# Swaps in a nanobody against a 2Fe-2S domain protein

The target was a 2Fe-2S iron-sulfur cluster binding domain-containing protein from Actinomycetes.

Target sequence: MAIVTVDPSGEEIYLPADQTVLGGLYAAGYAYTIGCRRGGCGVCKVDLLEGGVTYDHPVADDVLSREERQEGVCLTCRAVPDGDITVRFRSGSLRLVQPLLRSLNEKSRLQAAASAPQPKE

Starting nanobody, numbered sequentially along the chain: QVQLQESGGGLVQTGGSLRLSCKASGRTSSIARMAWSRQAPGKQREFVASISWILGRAYYSGSVKGRFTVSRDNAKETVYLQMNDLKPEDSAVYYCAAIGLIESSSYYEYKFYWGRGTQVTVSS

Structure prediction before any mutation:
Amino acid sequence: MAIVTVDPSGEEIYLPADQTVLGGLYAAGYAYTIGCRRGGCGVCKVDLLEGGVTYDHPVADDVLSREERQEGVCLTCRAVPDGDITVRFRSGSLRLVQPLLRSLNEKSRLQAAASAPQPKE
Amino acid sequence: QVQLQESGGGLVQTGGSLRLSCKASGRTSSIARMAWSRQAPGKQREFVASISWILGRAYYSGSVKGRFTVSRDNAKETVYLQMNDLKPEDSAVYYCAAIGLIESSSYYEYKFYWGRGTQVTVSS
């Protein structure tokens, strides 16, 4: 499980285990605004500012270039958080389209935060 | 595989300045970004600043923007956090963190590493 924080707005979104960043944002009631005309742009790309991710499936160089990888760009449609992460949107914007889903997600986040912290060793 | 050691924390008066350093060692060639976060007692850990290793692109949380500056020195494998105009609410343990890129021909992941932290206390 992970908390995804969206910078600079500070939105905190709870993701269940094994959920992609993009899938979890949609489940929390958010959607991307398409940032590129004629489709086919990397609208699901964000800057990973803090935290780690793993990918469920291989990601080709023409989807996420080596330069983007070295810069810390995260492909949200494939990336699964490994612990809490902080992301910043590159070109699109995240908008809330289902406020009830956001409210349910906030409940889940608060319930998860009430758990005892894991010790750092 | 990346080890991080913070230094430069301490006690400072409101309005003062401090400079934190974080030295990376180990598999430092894999570092994509370095970051600073902080945690005050009884609060959740909070993102402070991040800088990409190669291009030096910096990002700041809203609470520190305009007062804090992150920078890096790749030759020394070190990231810095210059903290100006400090306020009591900036008091926290400050953690250095690194995002390491692990990749092969068509597969990659970002691993997250963090240090032990350094205490910053801002007195009124």

All structures and outcomes here were computed from predicted complexes and their interfaces, not measured.

1. Swapping F to P at position 112, in the nanobody's CDR3, improved predicted binding. The phenylalanine had rested on target E50 and G51, whereas proline lay against G51 and G52. Nanobody W114 picked up packing on target E50, although nanobody R45 lost its salt bridge to that glutamate. A compact, rigid ring may have suited the exposed backbone of this glycine loop. The mutant became the current lead.

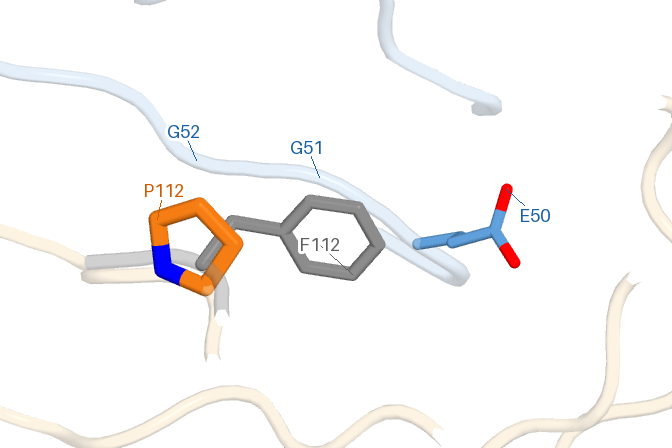
F to P at position 112 beside target E50, G51 and G52, with the old side chain gray, the new one orange and target residues blue. Throughout, dashed lines are the polar contacts of just the one model drawn; the discussion ignores those that don't recur across predictions.

2. With Y to S at position 110, predicted affinity decreased. This CDR3 tyrosine had packed against target L48, V53, R69, G72 and V73 and hydrogen-bonded to the backbone of R69 and V73. Serine kept the main-chain hydrogen bond with target V53 but packed only against G52, and was probably too short to fill the site.

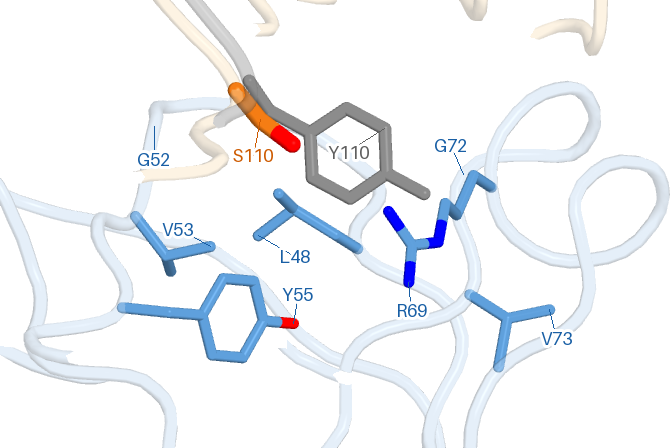
Y to S at position 110, among target L48, V53, R69 and V73.

3. L to F at position 101 was predicted to be neutral. Either side chain leaned from CDR3 onto target R69, so the larger ring apparently found nothing extra to grip. The current lead kept its leucine.

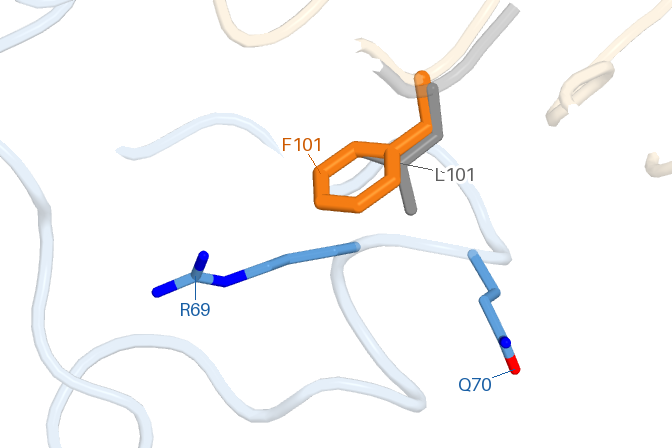
L to F at position 101, near target R69 and Q70.

4. Predicted binding was far weaker after Y to P at position 110, and the nanobody could not be placed reliably. Proline lacks both the reach of tyrosine and a backbone NH, so it may have compromised the packing around target L48 and R69 along with the main-chain pairing to V53.

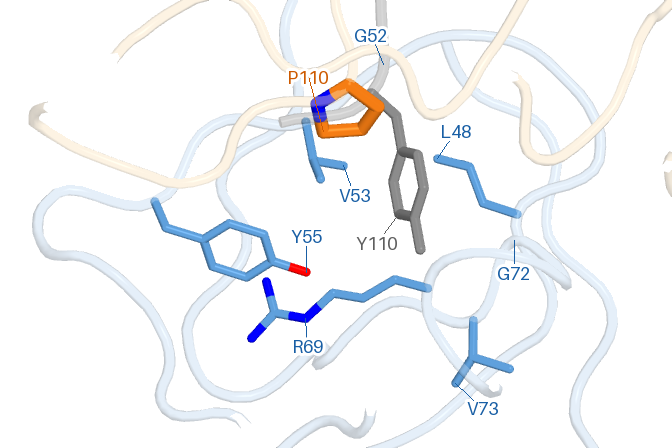
Y to P at position 110, with target L48, V53, R69 and V73.

5. Combining R to P at position 33, Y to N at position 107 and Y to F at position 108 greatly reduced predicted binding. In the current lead, R33 of CDR1 had contacted target L49 and hydrogen-bonded to the backbone of E71. In CDR3, Y107 had grazed target Y55, and Y108 had lain against target V59 and R69. The mutant gave no trustworthy pose, and no single swap could be blamed.

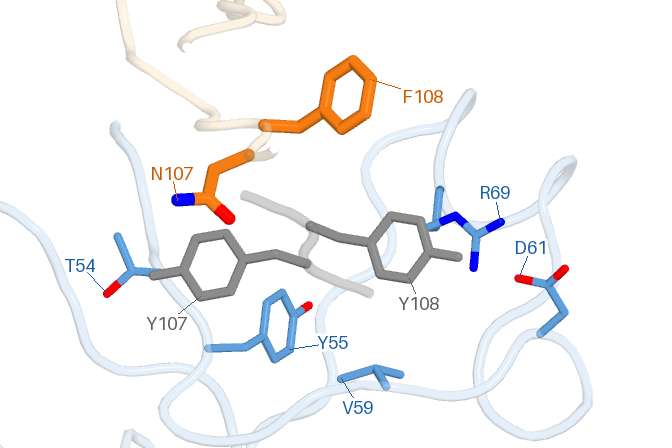
Y to F at position 108 and Y to N at position 107, laid onto the earlier design's pose near target Y55, V59 and R69.

6. P to T at position 112 was predicted to be strongly deleterious. Proline had fitted against target G51 and G52, but with threonine no convincing binding mode emerged. The ring may have mattered for the shape of CDR3 as well as for packing, and it stayed.

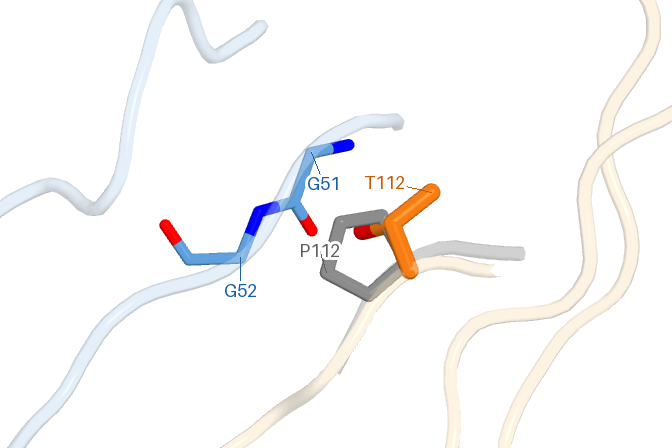
P to T at position 112, next to target G51 and G52.

7. Predicted affinity increased with I to T at position 99, in CDR3. Isoleucine had packed along target L48, L49 and E50, while threonine hydrogen-bonded to the backbone of G51. Elsewhere, nanobody R45 gained a salt bridge to target D84, and nanobody Y110 and P112 reached target C74 and D82, respectively. A small hydroxyl side chain probably matched the loop's polar backbone better than a hydrocarbon did. This mutant took over as the current lead.

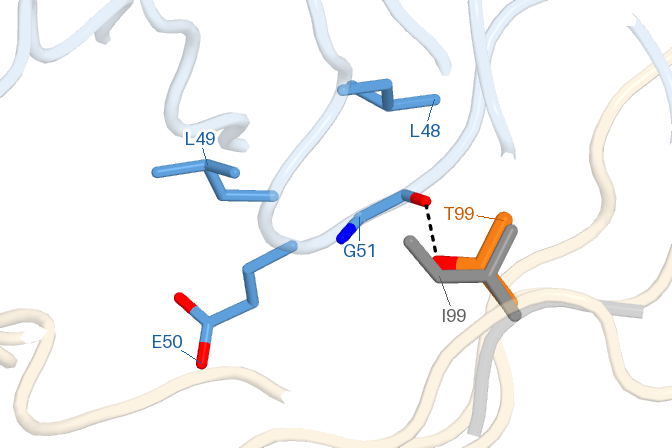
I to T at position 99, alongside target L48, L49, E50 and G51.

8. S to N at position 50, in CDR2, weakened predicted binding. Both residues touched target L49 and hydrogen-bonded to its backbone. However, nanobody A35 and F47 came off target E50, and the salt bridge from nanobody R45 to target D84 was lost, while a new one joined nanobody R33 to target D47. The longer amide may have nudged the neighboring surfaces out of register.

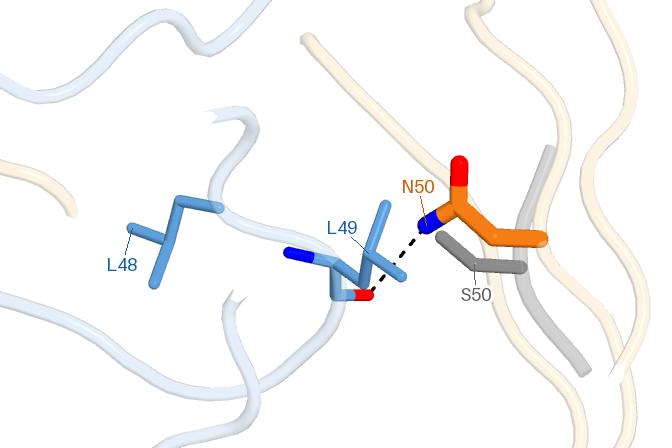
S to N at position 50, by target L48 and L49.

9. Y to H at position 110 left predicted binding essentially unchanged. Histidine covered less of the target, but it preserved packing on target L48 and R69, the main-chain pairing with V53 and the hydrogen bond to the backbone of R69. Nanobody E109 also came near the like-charged target D82. A smaller polar ring seemed sufficient here, though the swap was not adopted.

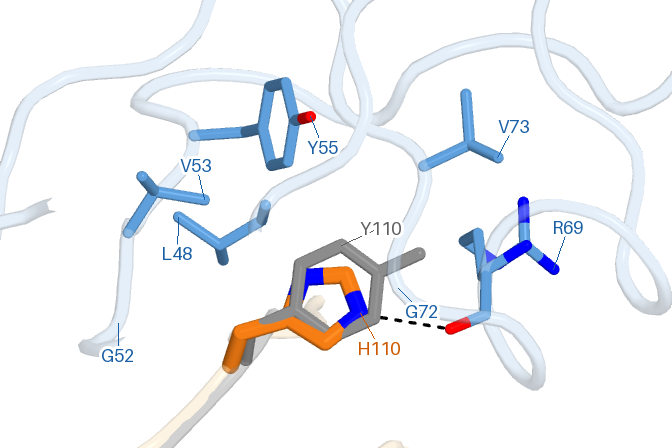
Y to H at position 110, amid target L48, V53, R69 and V73.

10. Changing L to K at position 55, in CDR2, made little difference to predicted affinity. Lysine kept leucine's contacts with target E71 and added a salt bridge to E67, while nanobody Y108 gained a hydrogen bond to target D61. Against that, nanobody R45 parted from target D84, and nanobody Y110 from target C74. Exposed salt bridges often barely repay the cost of shedding water, which may have applied here. Leucine remained.

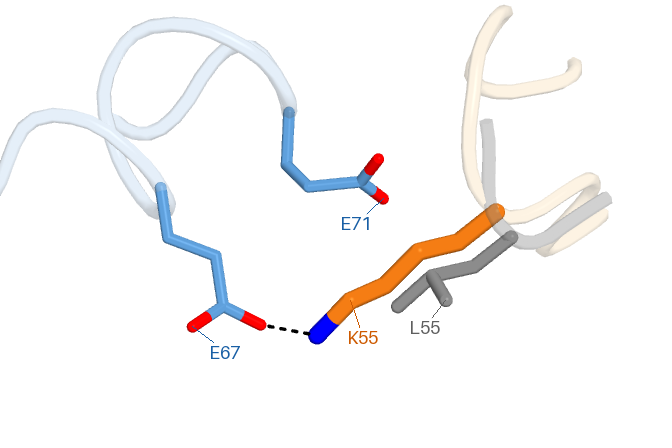
L to K at position 55, with target E67 and E71.

11. Together, S to Y at position 106, Y to F at position 108 and Y to H at position 110 strengthened predicted binding. Nanobody S106 had brushed target P58 and V59, and its replacement made no lasting contact. Nanobody F108 lost the hydrogen bond to target Y55 but still nestled among Y55, V59, L64 and R69. Nanobody H110 packed on just target L48 and V53, keeping hydrogen bonds to the backbone of V53 and R69. The salt bridge from nanobody R45 to target D84 disappeared. These contacts did not explain the gain, and all three swaps entered the current lead as a set.

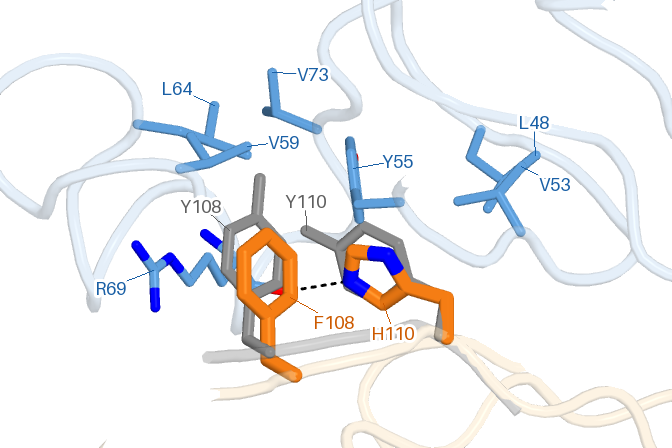
Y to H at position 110 and Y to F at position 108, with target L48, V53, Y55, V59, L64 and R69.

12. Predicted affinity fell sharply with K to A at position 111, and no dependable pose was found. The lysine had made no persistent contact with the target, so the contacts offered no explanation. An indirect role in CDR3 conformation or overall charge was possible.

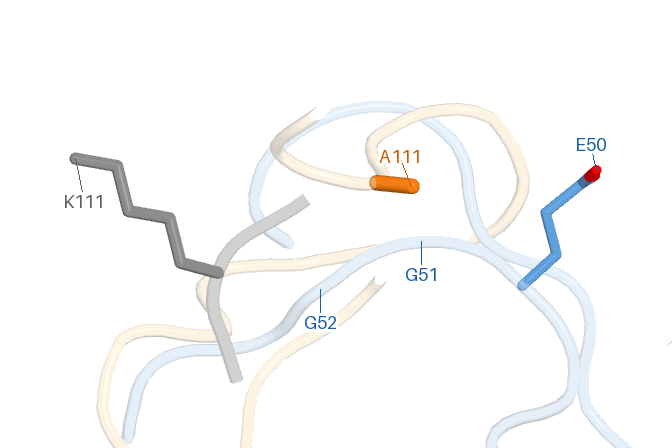
K to A at position 111, laid onto the earlier design's pose near target E50, G51 and G52.

13. L to K at position 55, now in the updated lead, was again predicted to be neutral. Lysine retained the contacts with target E71 and both packed against E67 and formed a salt bridge with it. Pairing with this helix glutamate again seemed to add little, and the swap was dropped.

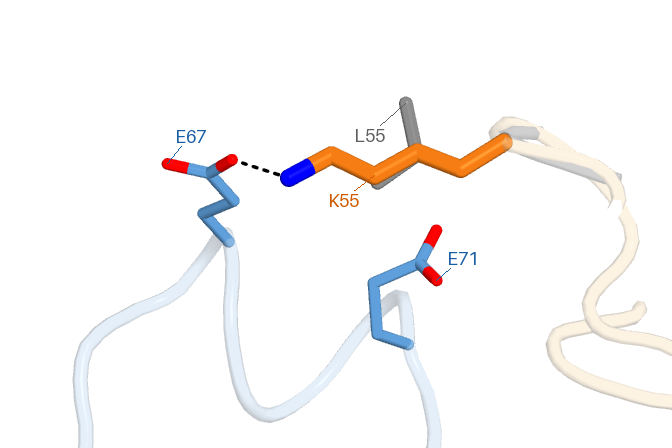
L to K at position 55, beside target E67 and E71.

14. Predicted binding held steady after E to T at position 109. Glutamate had rested on target T54, close to the negative D82. Threonine instead hydrogen-bonded to the backbone of target V53, and nanobody Y107 settled against target H57 and P58. Since removing the charge brought no benefit, any repulsion was probably mild. Glutamate was retained.

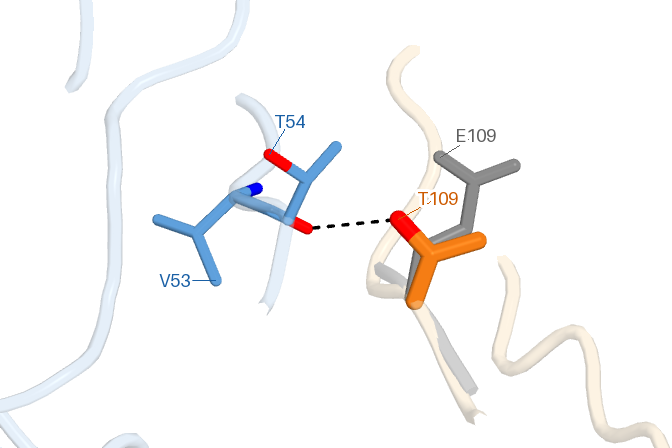
E to T at position 109, near target V53 and T54.

15. S to T at position 52, in CDR2, had no appreciable effect on predicted affinity. Either hydroxyl hydrogen-bonded to target E71, which likely made them interchangeable. Nanobody R33 gained packing on target L48, while nanobody Y59 lost its hydrogen bond to target D47. The current lead stood.

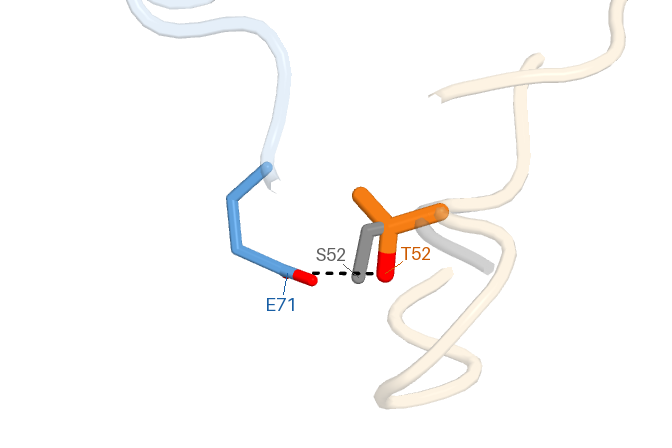
S to T at position 52, next to target E71.

16. A mutant carrying I to V at position 31, I to N at position 54 and E to Y at position 109 showed about the same predicted binding. The backbone at nanobody position 31 still hydrogen-bonded to target Q70. Nanobody N54 only skimmed target Q70 and E71, where isoleucine had packed on Q70. Nanobody Y109 stayed on target T54, without the like charge near D82. Small effects could have cancelled, and none of the swaps was kept.

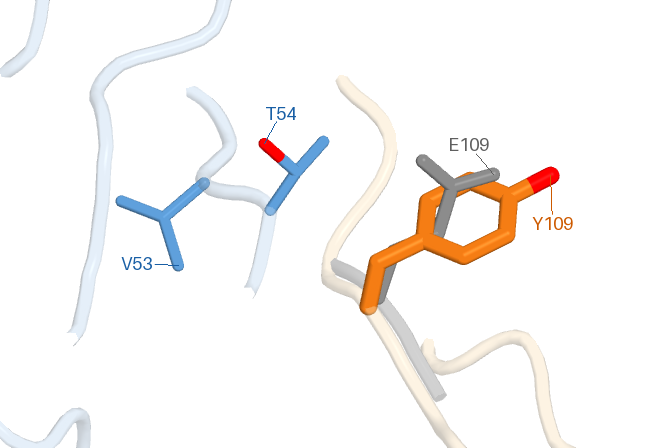
E to Y at position 109, by target V53 and T54.

17. A to M at position 32, F to Y at position 108 and P to R at position 112 jointly made predicted binding much weaker. Methionine packed on target Q70 and G72, which alanine had hardly reached. Tyrosine hydrogen-bonded to target R66 and stayed on R69, but left Y55, V59 and L64. Arginine kept target G51 and traded proline's contacts with G52 and D82 for a salt bridge to E50 and a hydrogen bond to the backbone of D84. Nanobody S37 and L55 lost their hydrogen bonds to target E50 and E71, respectively. The new contacts apparently came at the expense of the established fit, though no swap was isolated as the cause.

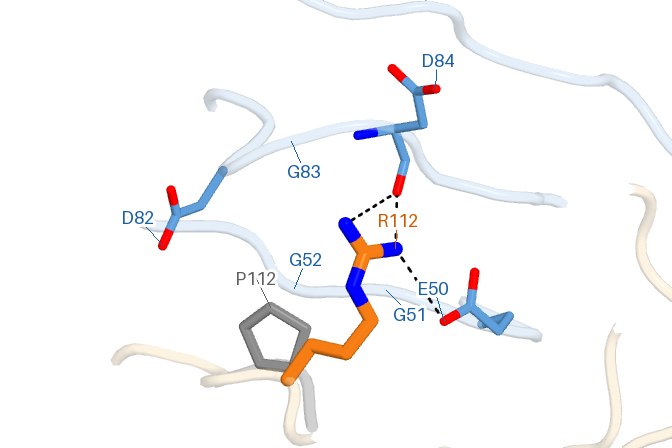
P to R at position 112, with target E50, G51, G52, D82 and D84.

The best design was mutant 11, which had a confidently modelled interface and far stronger predicted binding than the starting nanobody. It carried I to T at position 99, S to Y at position 106, Y to F at position 108, Y to H at position 110 and F to P at position 112.

Final sequence: QVQLQESGGGLVQTGGSLRLSCKASGRTSSIARMAWSRQAPGKQREFVASISWILGRAYYSGSVKGRFTVSRDNAKETVYLQMNDLKPEDSAVYYCAATGLIESSYYFEHKPYWGRGTQVTVSS

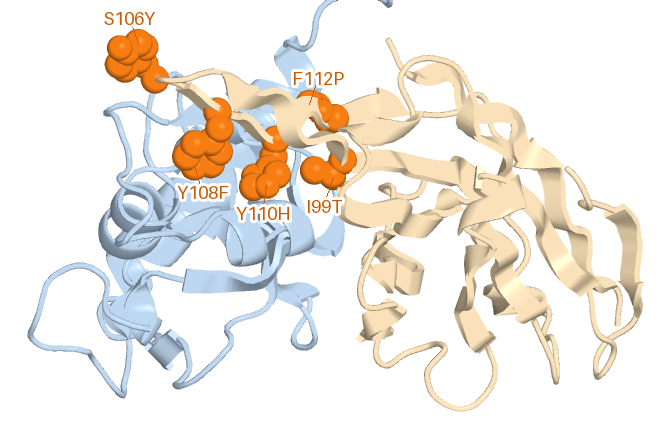
The whole final complex, with the target pale blue, the nanobody pale orange and the side chains that differ from the start as orange spheres.

The predictions favored a binder that fitted closely along target D47 to Y55 and against the helix bearing R69 to E71. In CDR3, that meant a small hydrogen-bonding threonine at position 99 and a rigid proline at 112, both facing the target's glycine loop. Position 110 did best with a polar aromatic ring, tyrosine or histidine, that reached the backbone of target R69 while its main chain paired with V53. Position 108 supplied an aromatic ring to the patch of target Y55, V59 and L64. Outside CDR3, nanobody R33, F47, S50 and Y59 gathered around target L49, nanobody S37 and W114 met target E50, and either serine or threonine at position 52 served target E71.

The predictions disfavored serine or proline at nanobody position 110, threonine at 112, asparagine at 50 and alanine at 111, even though K111 had no stable partner on the target. They also disfavored the combinations containing proline at 33 or arginine at 112. Extra bulk at 101, a salt bridge from 55 and removal of the charge at 109 brought no predicted gain, suggesting that a close match to the target's backbone mattered more than added peripheral contacts.